Substitutions in a minibinder against an HD/PDEase domain-containing protein

The target is an HD/PDEase domain-containing protein from Pseudomonadota.

Target sequence: MWSDSDIEQTASRPFRIRPNECDVTGEVCVSQPAEVREAVKGIFRQTFPGSAFDALWMAFHDFERLFRGEYEDYLGCDTVYHDIQHTLDMTLAMARLLAGHEKVSAPADRLGHERATIGLIAALFHDAGYIRRRSEAGVLNGAEFTGQHVSRSAAFLRGYLPMIGLGQQADIAARVVHFTGYEMSVDDIELEEPKDALMGHLLGTADLMAQMADRCYLEKCRDRLYAEFVLAGVATRPAADGEGRQYTSGIDLLRQTPGFFRHAVRKRLDHKFNHVYRYIEAVCHGRNPYFEAIEQNMTHLERLIHSEDWQQLRRQPPCFTALEQPLQHVGGLVSRYLARLEMPVASPA

Starting minibinder sequence: MSKRLRRKHAAQILVAQLSIYGYDPDNEEQKKMFKLITLEDLKEAMKELGVTKEEMKKYVRAWGEVNDSDEAEDYLEEIDEEDD

This is the structural model for those sequences.
């Protein structure tokens, strides 16, 4: 039985004082894998009473090991924007979308616990393709995989799901994860069952909503996402038509973000993904706190663009602290990468 | 990607890093990034990111030391001549 008490407590506190590491409700610390697992478990058990959580518990455990560099021959996450918190936040959003859909749907239209399990596992591993393996020592940072990371995540899912007894779902998960990326048109993602396509729409929506609703979204775009695009060698938004504009700075990326949101993101959310973001309302008392947070971010960004006073993009509490040194290390990697591009090929002797 | 565009990327990342973590004269990675950029690239990044006058002086001095360049001293004099 779904309980509104946990959601009611979190929904009464949106956006007034939200710690940087908390989700849109302020109640779940999305930098902490165990907290997100327990929140997702609570949602899953309320939505699918009597269903086992064992596969998801194993997936959360293996996800954490993968990102820490403790899983097989994987080196661990080294991308500063596509990090463990990014994935955990969107996985929580996916759980909420799944719960909302199940709550309002007629029995024949429900996805059921098996598809929900696969959708949540796909969320956990949708960025696995950024993580380097030991054999990829020539790659300096996982951001160099930006253009193929979704295909790499799909390959990870195909190998992972059989190992936990879900091999019959592996090809579905591998196809569904492409809804989070731009390697192909969403219309070209072939899924025979409408419910599998719906799972993909929810997944793509969770990914967009959670990251853009992040209290630090704008600062992360300026300081982390831009750096990843530079490391990828393109400094452009991924685009199916290949006509993306190259960004000259993190500020330039931010200047182009409102247009990207209005035209690319809203096209996915409102058309390609069929407004499935509305299922959040069923579990958040008729509100969508993700969209409320996105609107706050976009409103602030529009003011910054108009005023050109970019010093104001240092909101309190600070998004980055001295304990978070990954941007400094990425700066050094970017300098080495750019220096390699300027060095001539060694002259024959 | 053009050499000018690559320098602009490096300058933007460097200034953002400095504004978060501070300048550390023992940080070899910061020094490598200073070597990749021109003084004009540094000026553009500092203006766009909105660094303070004191941050500007510090970063320009660091650039000049790393690049062994008299350009930094001329610009530091210009900054001081813009006295209130």
């Amino acid at each position: 039985m779904w309980s509104d008490s946990d959601i009611e407590q979190t929904a009464s506190r949106p956006f007034r004082i939200r710690p940087n590491e908390c989700d849109v409700t302020g109640e779940v610390c999305v930098s902490q894998p165990a907290e997100v697992r327990e929140a997702v478990k609570g949602i899953f058990r309320q939505t699918f009473p009597g269903s086992a959580f064992d596969a998801l518990w194993m997936a959360f455990h293996d996800f954490e090991r993968l990102f820490r560099g403790e899983y097989e021959d994987y080196l661990g996450c080294d991308t500063v924007y596509h990090d463990i918190q990014h994935t955990l936040d969107m996985t929580l959003a996916m759980a909420r979308l799944l719960a909302g859909h199940e709550k309002v749907s007629a029995p024949a239209d429900r996805l059921g616990h098996e598809r929900a399990t696969i959708g949540l596992i796909a969320a956990l591993f949708h960025d696995a393709g950024y993580i380097r393996r030991r054999s990829e020592a020539g790659v300096l940072n996982g951001a160099e995989f930006t253009g193929q990371h979704v295909s790499r995540s799909a390959a990870f899912l195909r190998g992972y799901l059989p190992m936990i007894g879900l091999g019959q779902q592996a090809d579905i998960a591998a196809r569904v994860v492409h809804f989070t990326g731009y390697e192909m048109s969403v219309d070209d993602i072939e899924l025979e069952e409408p419910k599998d396509a719906l799972m993909g729409h929810l997944l793509g929506t969770a990914d967009l909503m959670a990251q853009m609703a992040d209290r630090c979204y704008l600062e992360k775009c300026r300081d982390r996402l831009y750096a990843e695009f530079v490391l990828a060698g393109v400094a452009t938004r991924p685009a199916a038509d290949g006509e993306g504009r190259q960004y000259t700075s993190g500020i330039d990326l931010l200047r182009q973000t409102p247009g990207f949101f209005r035209h690319a993101v809203r096209k996915r959310l409102d058309h390609k993904f069929n407004h499935v973001y509305r299922y959040i309302e069923a579990v958040c008392h008729g509100r969508n706190p993700y969209f409320e947070a996105i609107e706050q971010n976009m409103t602030h960004l529009e003011r910054l663009i108009h005023s050109e006073d970019w010093q104001q993009l240092r909101r309190q509490p600070p998004c980055f602290t001295a304990l978070e040194q990954p941007l400094q290390h990425v700066g050094g990697l970017v300098s080495r990468y750019l220096a390699r591009l300027e060095m001539p090929v060694a002259s024959p002797a | 990607m053009s050499k000018r565009l690559r320098r602009k990327h490096a300058a933007q990342i460097l200034v953002a890093q400095l504004s978060i973590y501070g300048y550390d004269p023992d940080n070899e990675e910061q020094k490598k990034m200073f070597k990749l950029i021109t003084l004009e690239d540094l000026k553009e990044a500092m203006k766009e990111l909105g660094v303070t006058k004191e941050e500007m002086k510090k970063y320009v001095r660091a650039w000049g030391e790393v690049n062994d360049s008299d350009e930094a001293e001329d610009y530091l004099e210009e900054i001081d001549e813009e006295d209130d």

Every structure and every effect on binding described here is computed, and none is measured.

1. We begin by changing binder Met1 to Phe, and the mutant scores below the starting design. Met1 sits in the loop at the start of the chain, where it only grazes target Gln246. With a rigid aromatic ring there, the calculation cannot place the binder reliably. So faint an original contact does little to explain the loss. The starting sequence remains our working design.

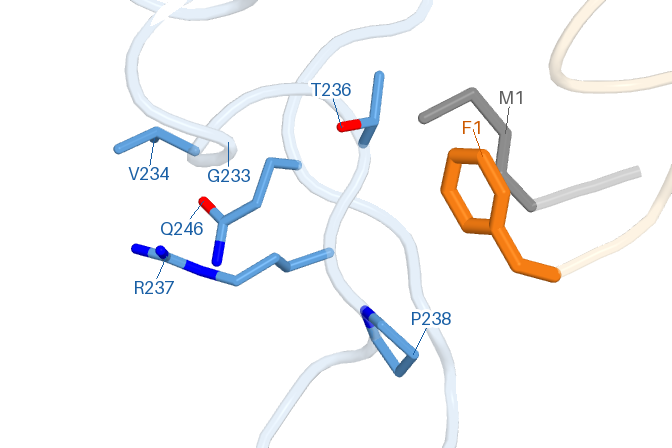
Met1 to Phe near target Val234, Arg237 and Gln246, with the old side chain in gray, the new one in orange and target residues in blue. Each close-up shows one of several predicted models, with close polar atoms joined by dashes; a bond that most other predictions lack is treated as absent in the text.

2. Gln17 to Arg, in the binder's first helix, gives a large predicted loss. The glutamine makes a hydrogen bond to the backbone of target Gln328, while the arginine mutant has no dependable binding position. A backbone partner in a helix has little freedom to move, so a longer, charged side chain probably has trouble fitting the same spot. We keep Gln17.

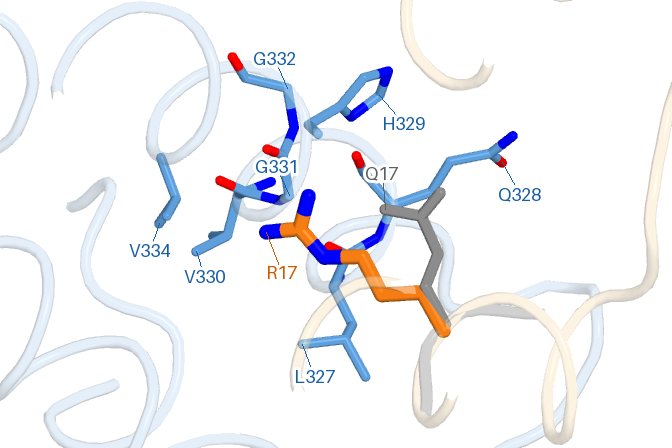
Gln17 to Arg, laid onto the earlier design's pose, beside target Leu327, Gln328 and Gly331.

3. In the binder's third helix we change Glu48 to Phe, which is strongly disfavored by the calculation. The glutamate forms a salt bridge with target Arg255, hydrogen-bonds to target Ser249 and rests against target Ile251. Phenylalanine could in principle offer nonpolar contact, but it cannot supply the charge or the hydrogen bond. That may be why no convincing complex emerges, and Glu48 stays.

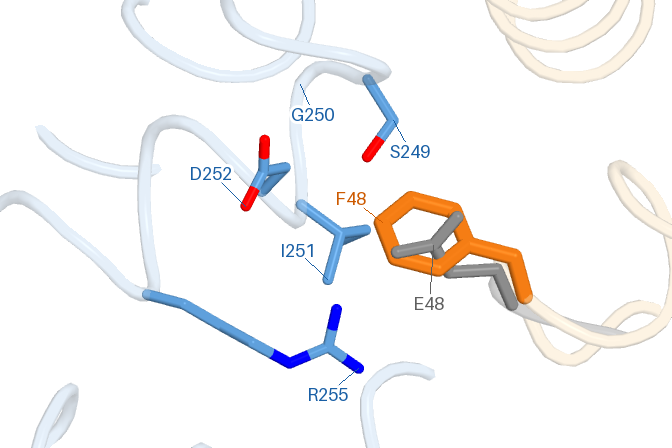
Glu48 to Phe, overlaid on the earlier design's pose, with target Ser249, Ile251 and Arg255.

4. His9 to Ile, in the first helix, scores about level with the working design. The histidine hydrogen-bonds to target Tyr226 and lies against that ring and target Val230, Ala235 and Thr248. Isoleucine keeps only the packing with Tyr226 and Val230. Elsewhere, binder Arg6 gains contact with target Glu342, and binder Gln12 loses contact with Tyr226. The histidine's hydrogen bond seems dispensable when a suitable side chain covers this patch. With nothing gained overall, we retain His9.

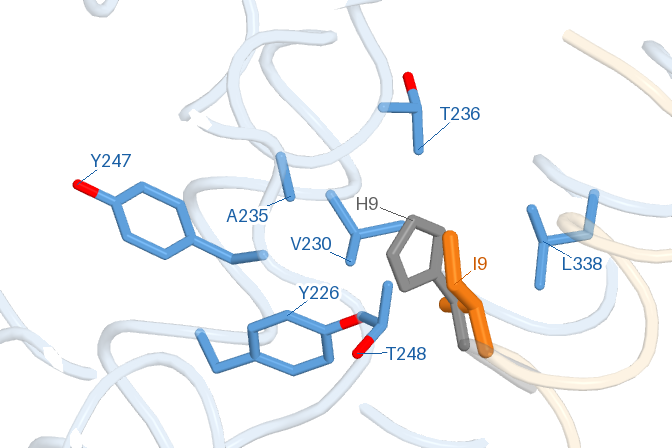
His9 to Ile among target Tyr226, Val230, Ala235 and Thr248.

5. One turn along the same helix, Ile13 to Asp makes a far poorer predicted binder. The isoleucine nestles among target Tyr226, Ala227, Val230 and Val334, a largely hydrophobic surface. With aspartate, the calculation finds no trustworthy arrangement of the two proteins. Burying a carboxylate means stripping away its water, and this patch likely offers little in return. Ile13 stays.

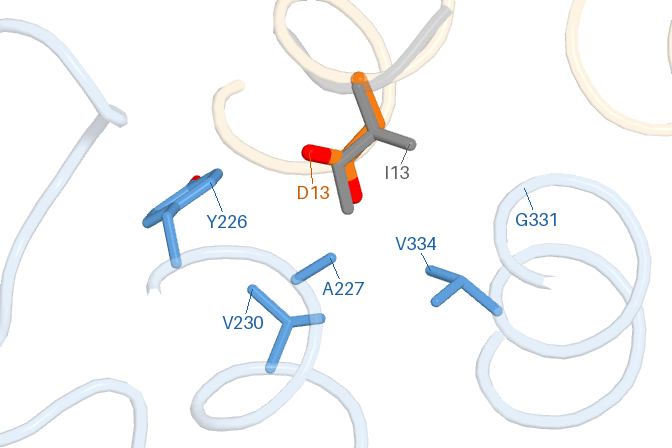
Ile13 to Asp, placed on the earlier design's pose, facing target Tyr226, Ala227, Val230 and Val334.

6. Next is His9 to Tyr, and this mutant scores far below the working design. Its placement is too uncertain for us to say what replaces the histidine's contacts around target Tyr226 and Val230. Since isoleucine is tolerated here, loss of the hydrogen bond alone is an unlikely cause. More plausibly, the long, rigid tyrosine does not fit the available space. We keep the histidine.

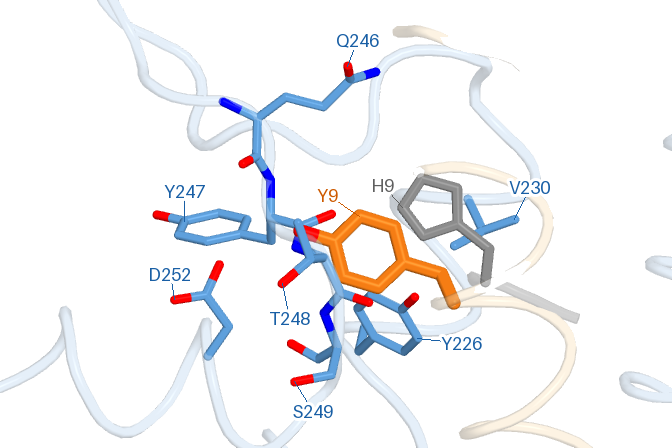
His9 to Tyr, laid onto the earlier design's pose, near target Tyr226, Val230 and Thr248.

7. With Leu49 to Tyr, in the third helix, the modelled interaction gets stronger. Both side chains lie against target Arg222 and Ile251. Farther away, binder Met1 picks up contact with target Val234, and binder Tyr21 loses its hydrogen bond to the backbone of target Glu324. A broad ring with a polar tip may suit this partly charged, partly hydrophobic surface better than leucine does, although the unchanged packing partners leave that an inference. Tyr49 enters the working design.

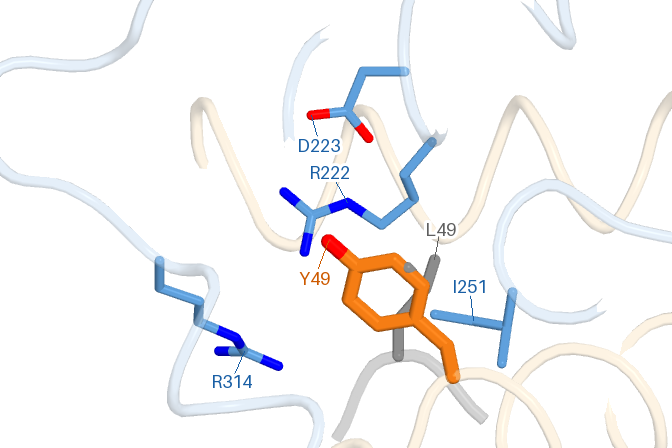
Leu49 to Tyr beside target Arg222, Asp223 and Ile251.

8. Gln17 to Thr brings a predicted loss. Glutamine lies along target Gln328 and hydrogen-bonds to its backbone, whereas threonine only brushes target Leu327, Gln328 and Gly331. Binder Ile13 also loses contact with target Val230. Binder Ile20 now meets Leu327, and the backbone of binder Val51 bonds to target Gln311, but these gains evidently fall short. With arginine also disfavored, the site appears to suit glutamine's particular reach and neutral amide, so Gln17 remains.

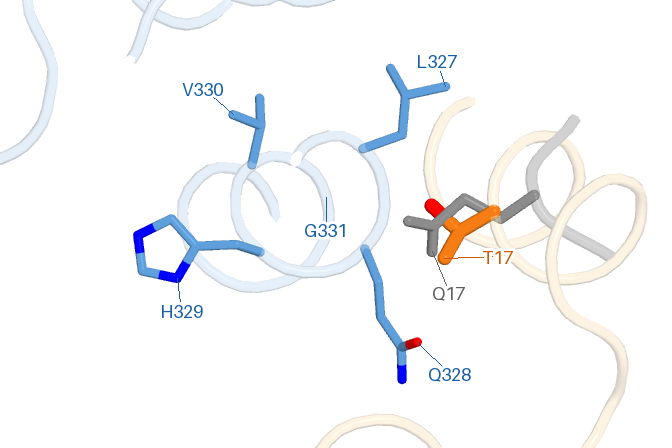
Gln17 to Thr alongside target Leu327, Gln328 and Gly331.

9. Changing Glu48 to Thr yields a poorer predicted binder. Threonine still touches target Ile251, but the hydrogen bond to target Ser249 and the salt bridge with target Arg255 are gone. Because the packing survives while the polar contacts disappear, this mutant suggests that the carboxylate itself contributes. The working design is unchanged.

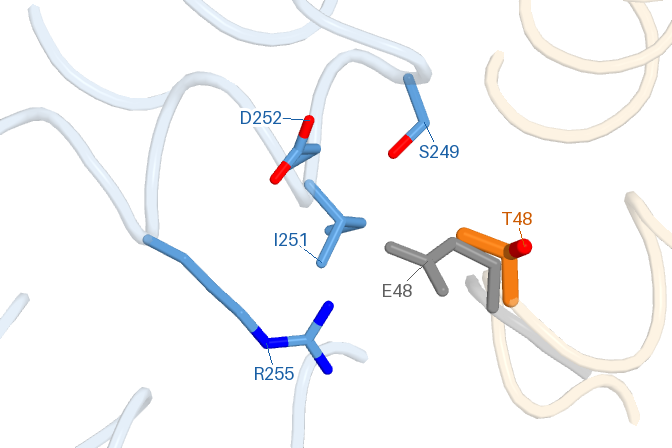
Glu48 to Thr with target Ser249, Ile251 and Arg255.

10. At the same position, Glu48 to Trp scores far below the working design. In place of the glutamate's defined contacts with target Ser249, Ile251 and Arg255, we get no reliable binding geometry. As with phenylalanine, the likely problem is added bulk on top of a lost negative charge, which would explain why both fare worse than the small threonine. We set this mutant aside.

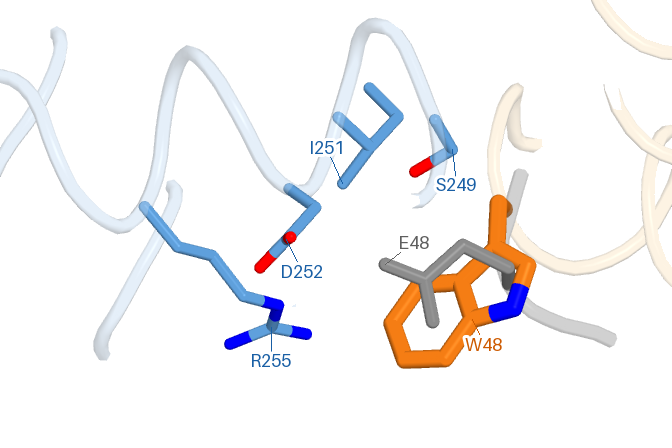
Glu48 to Trp near target Ser249, Ile251, Asp252 and Arg255.

11. With Glu48 to Lys, the modelled interaction gets much weaker. Again the binder cannot be positioned with any certainty. Lysine would put a positive charge where glutamate pairs with target Arg255, presumably turning attraction into repulsion. Aromatic, small polar and positive replacements all score below glutamate, so Glu48 is carried forward.

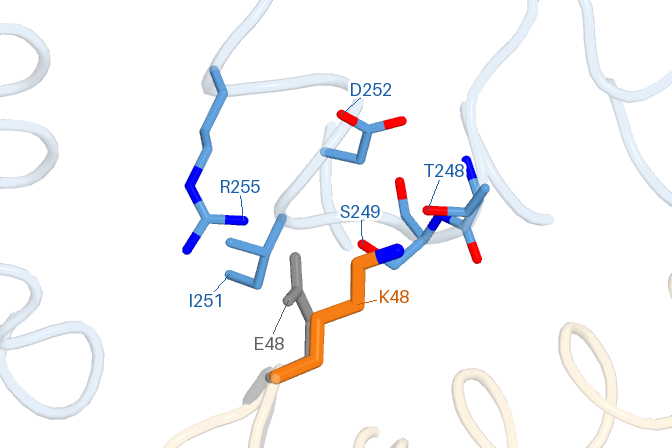
Glu48 to Lys, overlaid on the earlier design's pose, with target Ser249, Asp252 and Arg255.

12. Back at the start of the binder, Met1 to Lys makes essentially no difference to the prediction. Methionine touches target Val234 in the working design, while lysine has no consistent partner. Meanwhile binder Ile20 gains contact with target Leu327, binder Tyr21 regains its hydrogen bond to the backbone of target Glu324, and the backbone of binder Val51 bonds to target Gln311. The terminal contact looks expendable, even though phenylalanine is disfavored here. We leave Met1 in place.

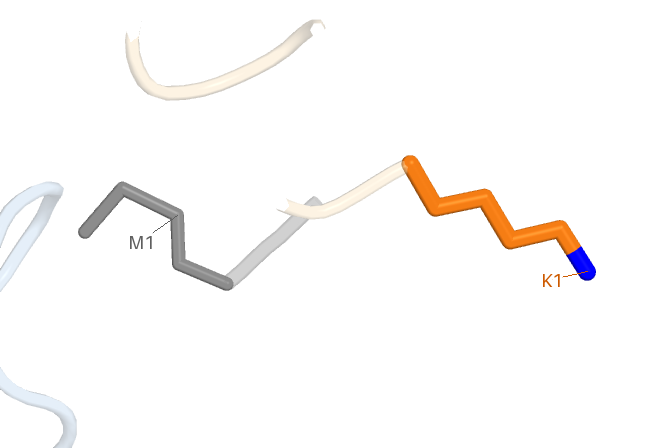
Met1 to Lys, with the old binder laid onto the new pose and no target residue close enough to be drawn.

13. Ser19 to Tyr, in the first helix, is neither favored nor disfavored by the calculation. Serine scarcely reaches target Arg314. Tyrosine lies against target Arg222 and Arg314 and hydrogen-bonds to the backbone of target Trp310, while its own backbone bonds to Arg314. The richer contacts do not explain the flat result, and they remind us that more contact need not mean a better prediction. Ser19 stays.

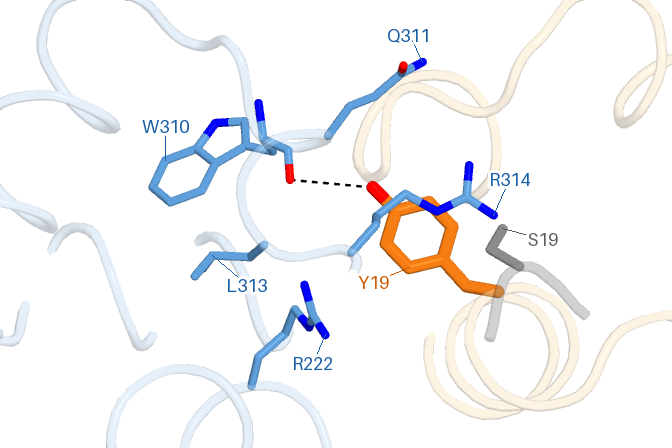
Ser19 to Tyr among target Arg222, Trp310 and Arg314.

14. In the binder's second helix, Lys32 to Gln produces a predicted gain. Either side chain only skims target Ser335, and the new contacts appear elsewhere. Binder Glu48 settles against target Ser249, binder Tyr49 hydrogen-bonds to target Asp223, and the backbone of binder Val51 bonds to target Gln311. Removing a positive charge may subtly change how the binder sits, but the local contacts offer no explanation. Gln32 joins Tyr49 in the working design.

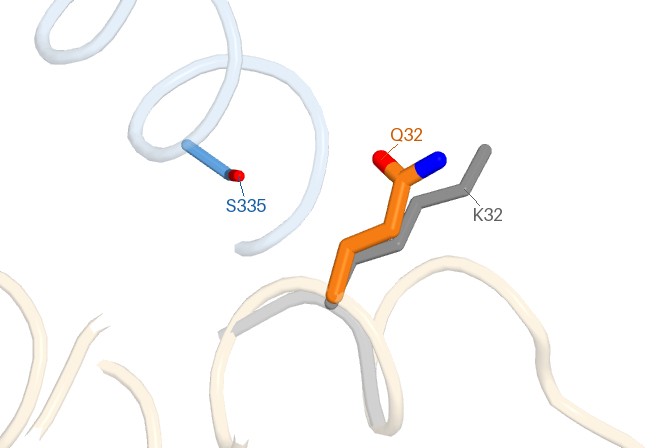
Lys32 to Gln next to target Ser335.

15. Ala16 to Val, in the first helix, is heavily disfavored by the calculation. Alanine makes only glancing contact with target Asp223, and valine presses against it. At the same time, binder Tyr49 loses its hydrogen bond to Asp223, and binder Glu48 loses its packing with target Ser249. A branched, nonpolar group probably crowds the aspartate and disturbs the neighboring contacts. Valine is also less comfortable in a helix than alanine. We keep Ala16.

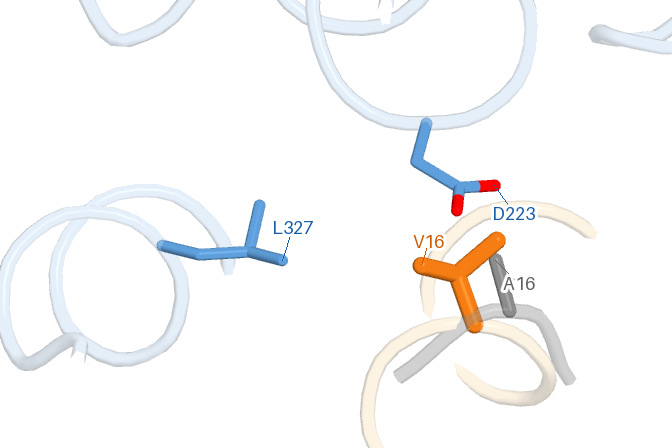
Ala16 to Val near target Asp223 and Leu327.

16. Gln12 to Tyr, also in the first helix, leaves the modelled interaction about as strong as before. Glutamine rests against target Tyr226 and Ser249. Tyrosine keeps those partners, extends to target Gly250, and hydrogen-bonds to the target backbone at Arg222, Gly250 and Ile251. Such bonds replace bonds to water, which may be why they bring no clear net benefit. The substitution is not carried forward.

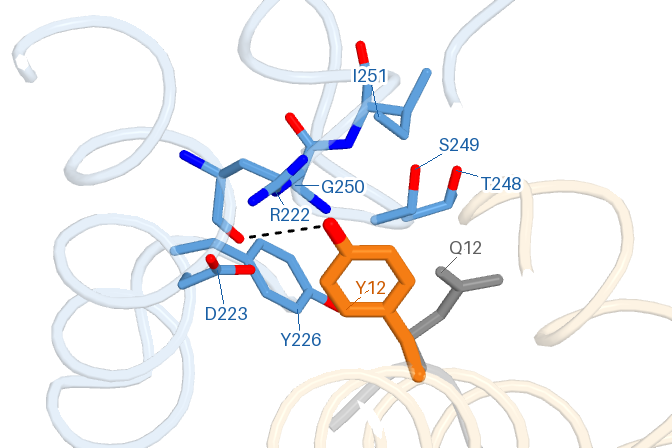
Gln12 to Tyr with target Arg222, Tyr226, Ser249, Gly250 and Ile251.

17. Gln12 to Asn scores above the working design. The shorter amide stays against target Tyr226 and Ser249 and adds hydrogen bonds to Tyr226 and the backbone of target Thr248. Binder Lys8, Gln17 and Tyr49 gain contact with target Thr248, Val330 and Ser249, respectively. In exchange, Gln17 loses its bond to the backbone of target Gln328, Tyr49 loses a hydrogen bond to target Arg222, and binder Glu48 loses its packing with Ser249. Asparagine may hold its amide at a more suitable distance than glutamine does, though the wider rearrangement could also contribute. We keep Asn12.

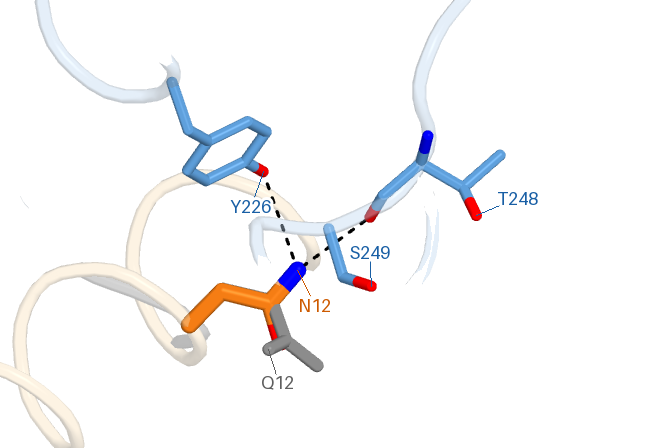
Gln12 to Asn beside target Tyr226, Thr248 and Ser249.

The best design of the series combines Leu49 to Tyr, Lys32 to Gln and Gln12 to Asn. It scores far above the start, and its interface is predicted with confidence.

Final sequence: MSKRLRRKHAANILVAQLSIYGYDPDNEEQKQMFKLITLEDLKEAMKEYGVTKEEMKKYVRAWGEVNDSDEAEDYLEEIDEEDD

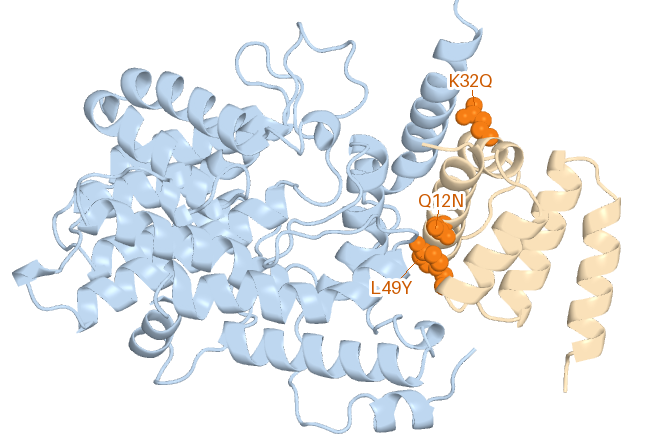
The whole final complex, with the target in pale blue, the binder in pale orange and the side chains that differ from the start as orange spheres.

So what does this target want from a binder? Along the binder's first helix, the predictions favor a hydrophobic Ile13 against target Tyr226, Ala227, Val230 and Val334. Beside it they favor a medium-sized residue at position 9, either histidine or isoleucine, and a short amide at position 12 that bonds to target Tyr226 and Thr248. Position 16 does better as a small alanine next to target Asp223. Position 17 suits glutamine, which reaches the target backbone, at Leu327 in the final complex.

On the third helix, the predictions favor an acidic Glu48 paired with target Arg255, and tyrosine over leucine at position 49, against target Arg222 and Ile251. On the second, they prefer glutamine to lysine at position 32, for reasons that remain unclear. Binder Ile20, Tyr21, Met33 and Leu36 also line the modelled interface, but no mutant tests them.

The changes to avoid, by these calculations, are a carboxylate in the hydrophobic patch at position 13, extra bulk such as tyrosine at 9 or valine at 16, arginine or threonine at 17, phenylalanine at the first position, and loss of the acid at 48. Tyrosine at 12 or 19 adds contacts without a predicted gain, so the predictions favor matching each site's size and chemistry over simply touching more of the target.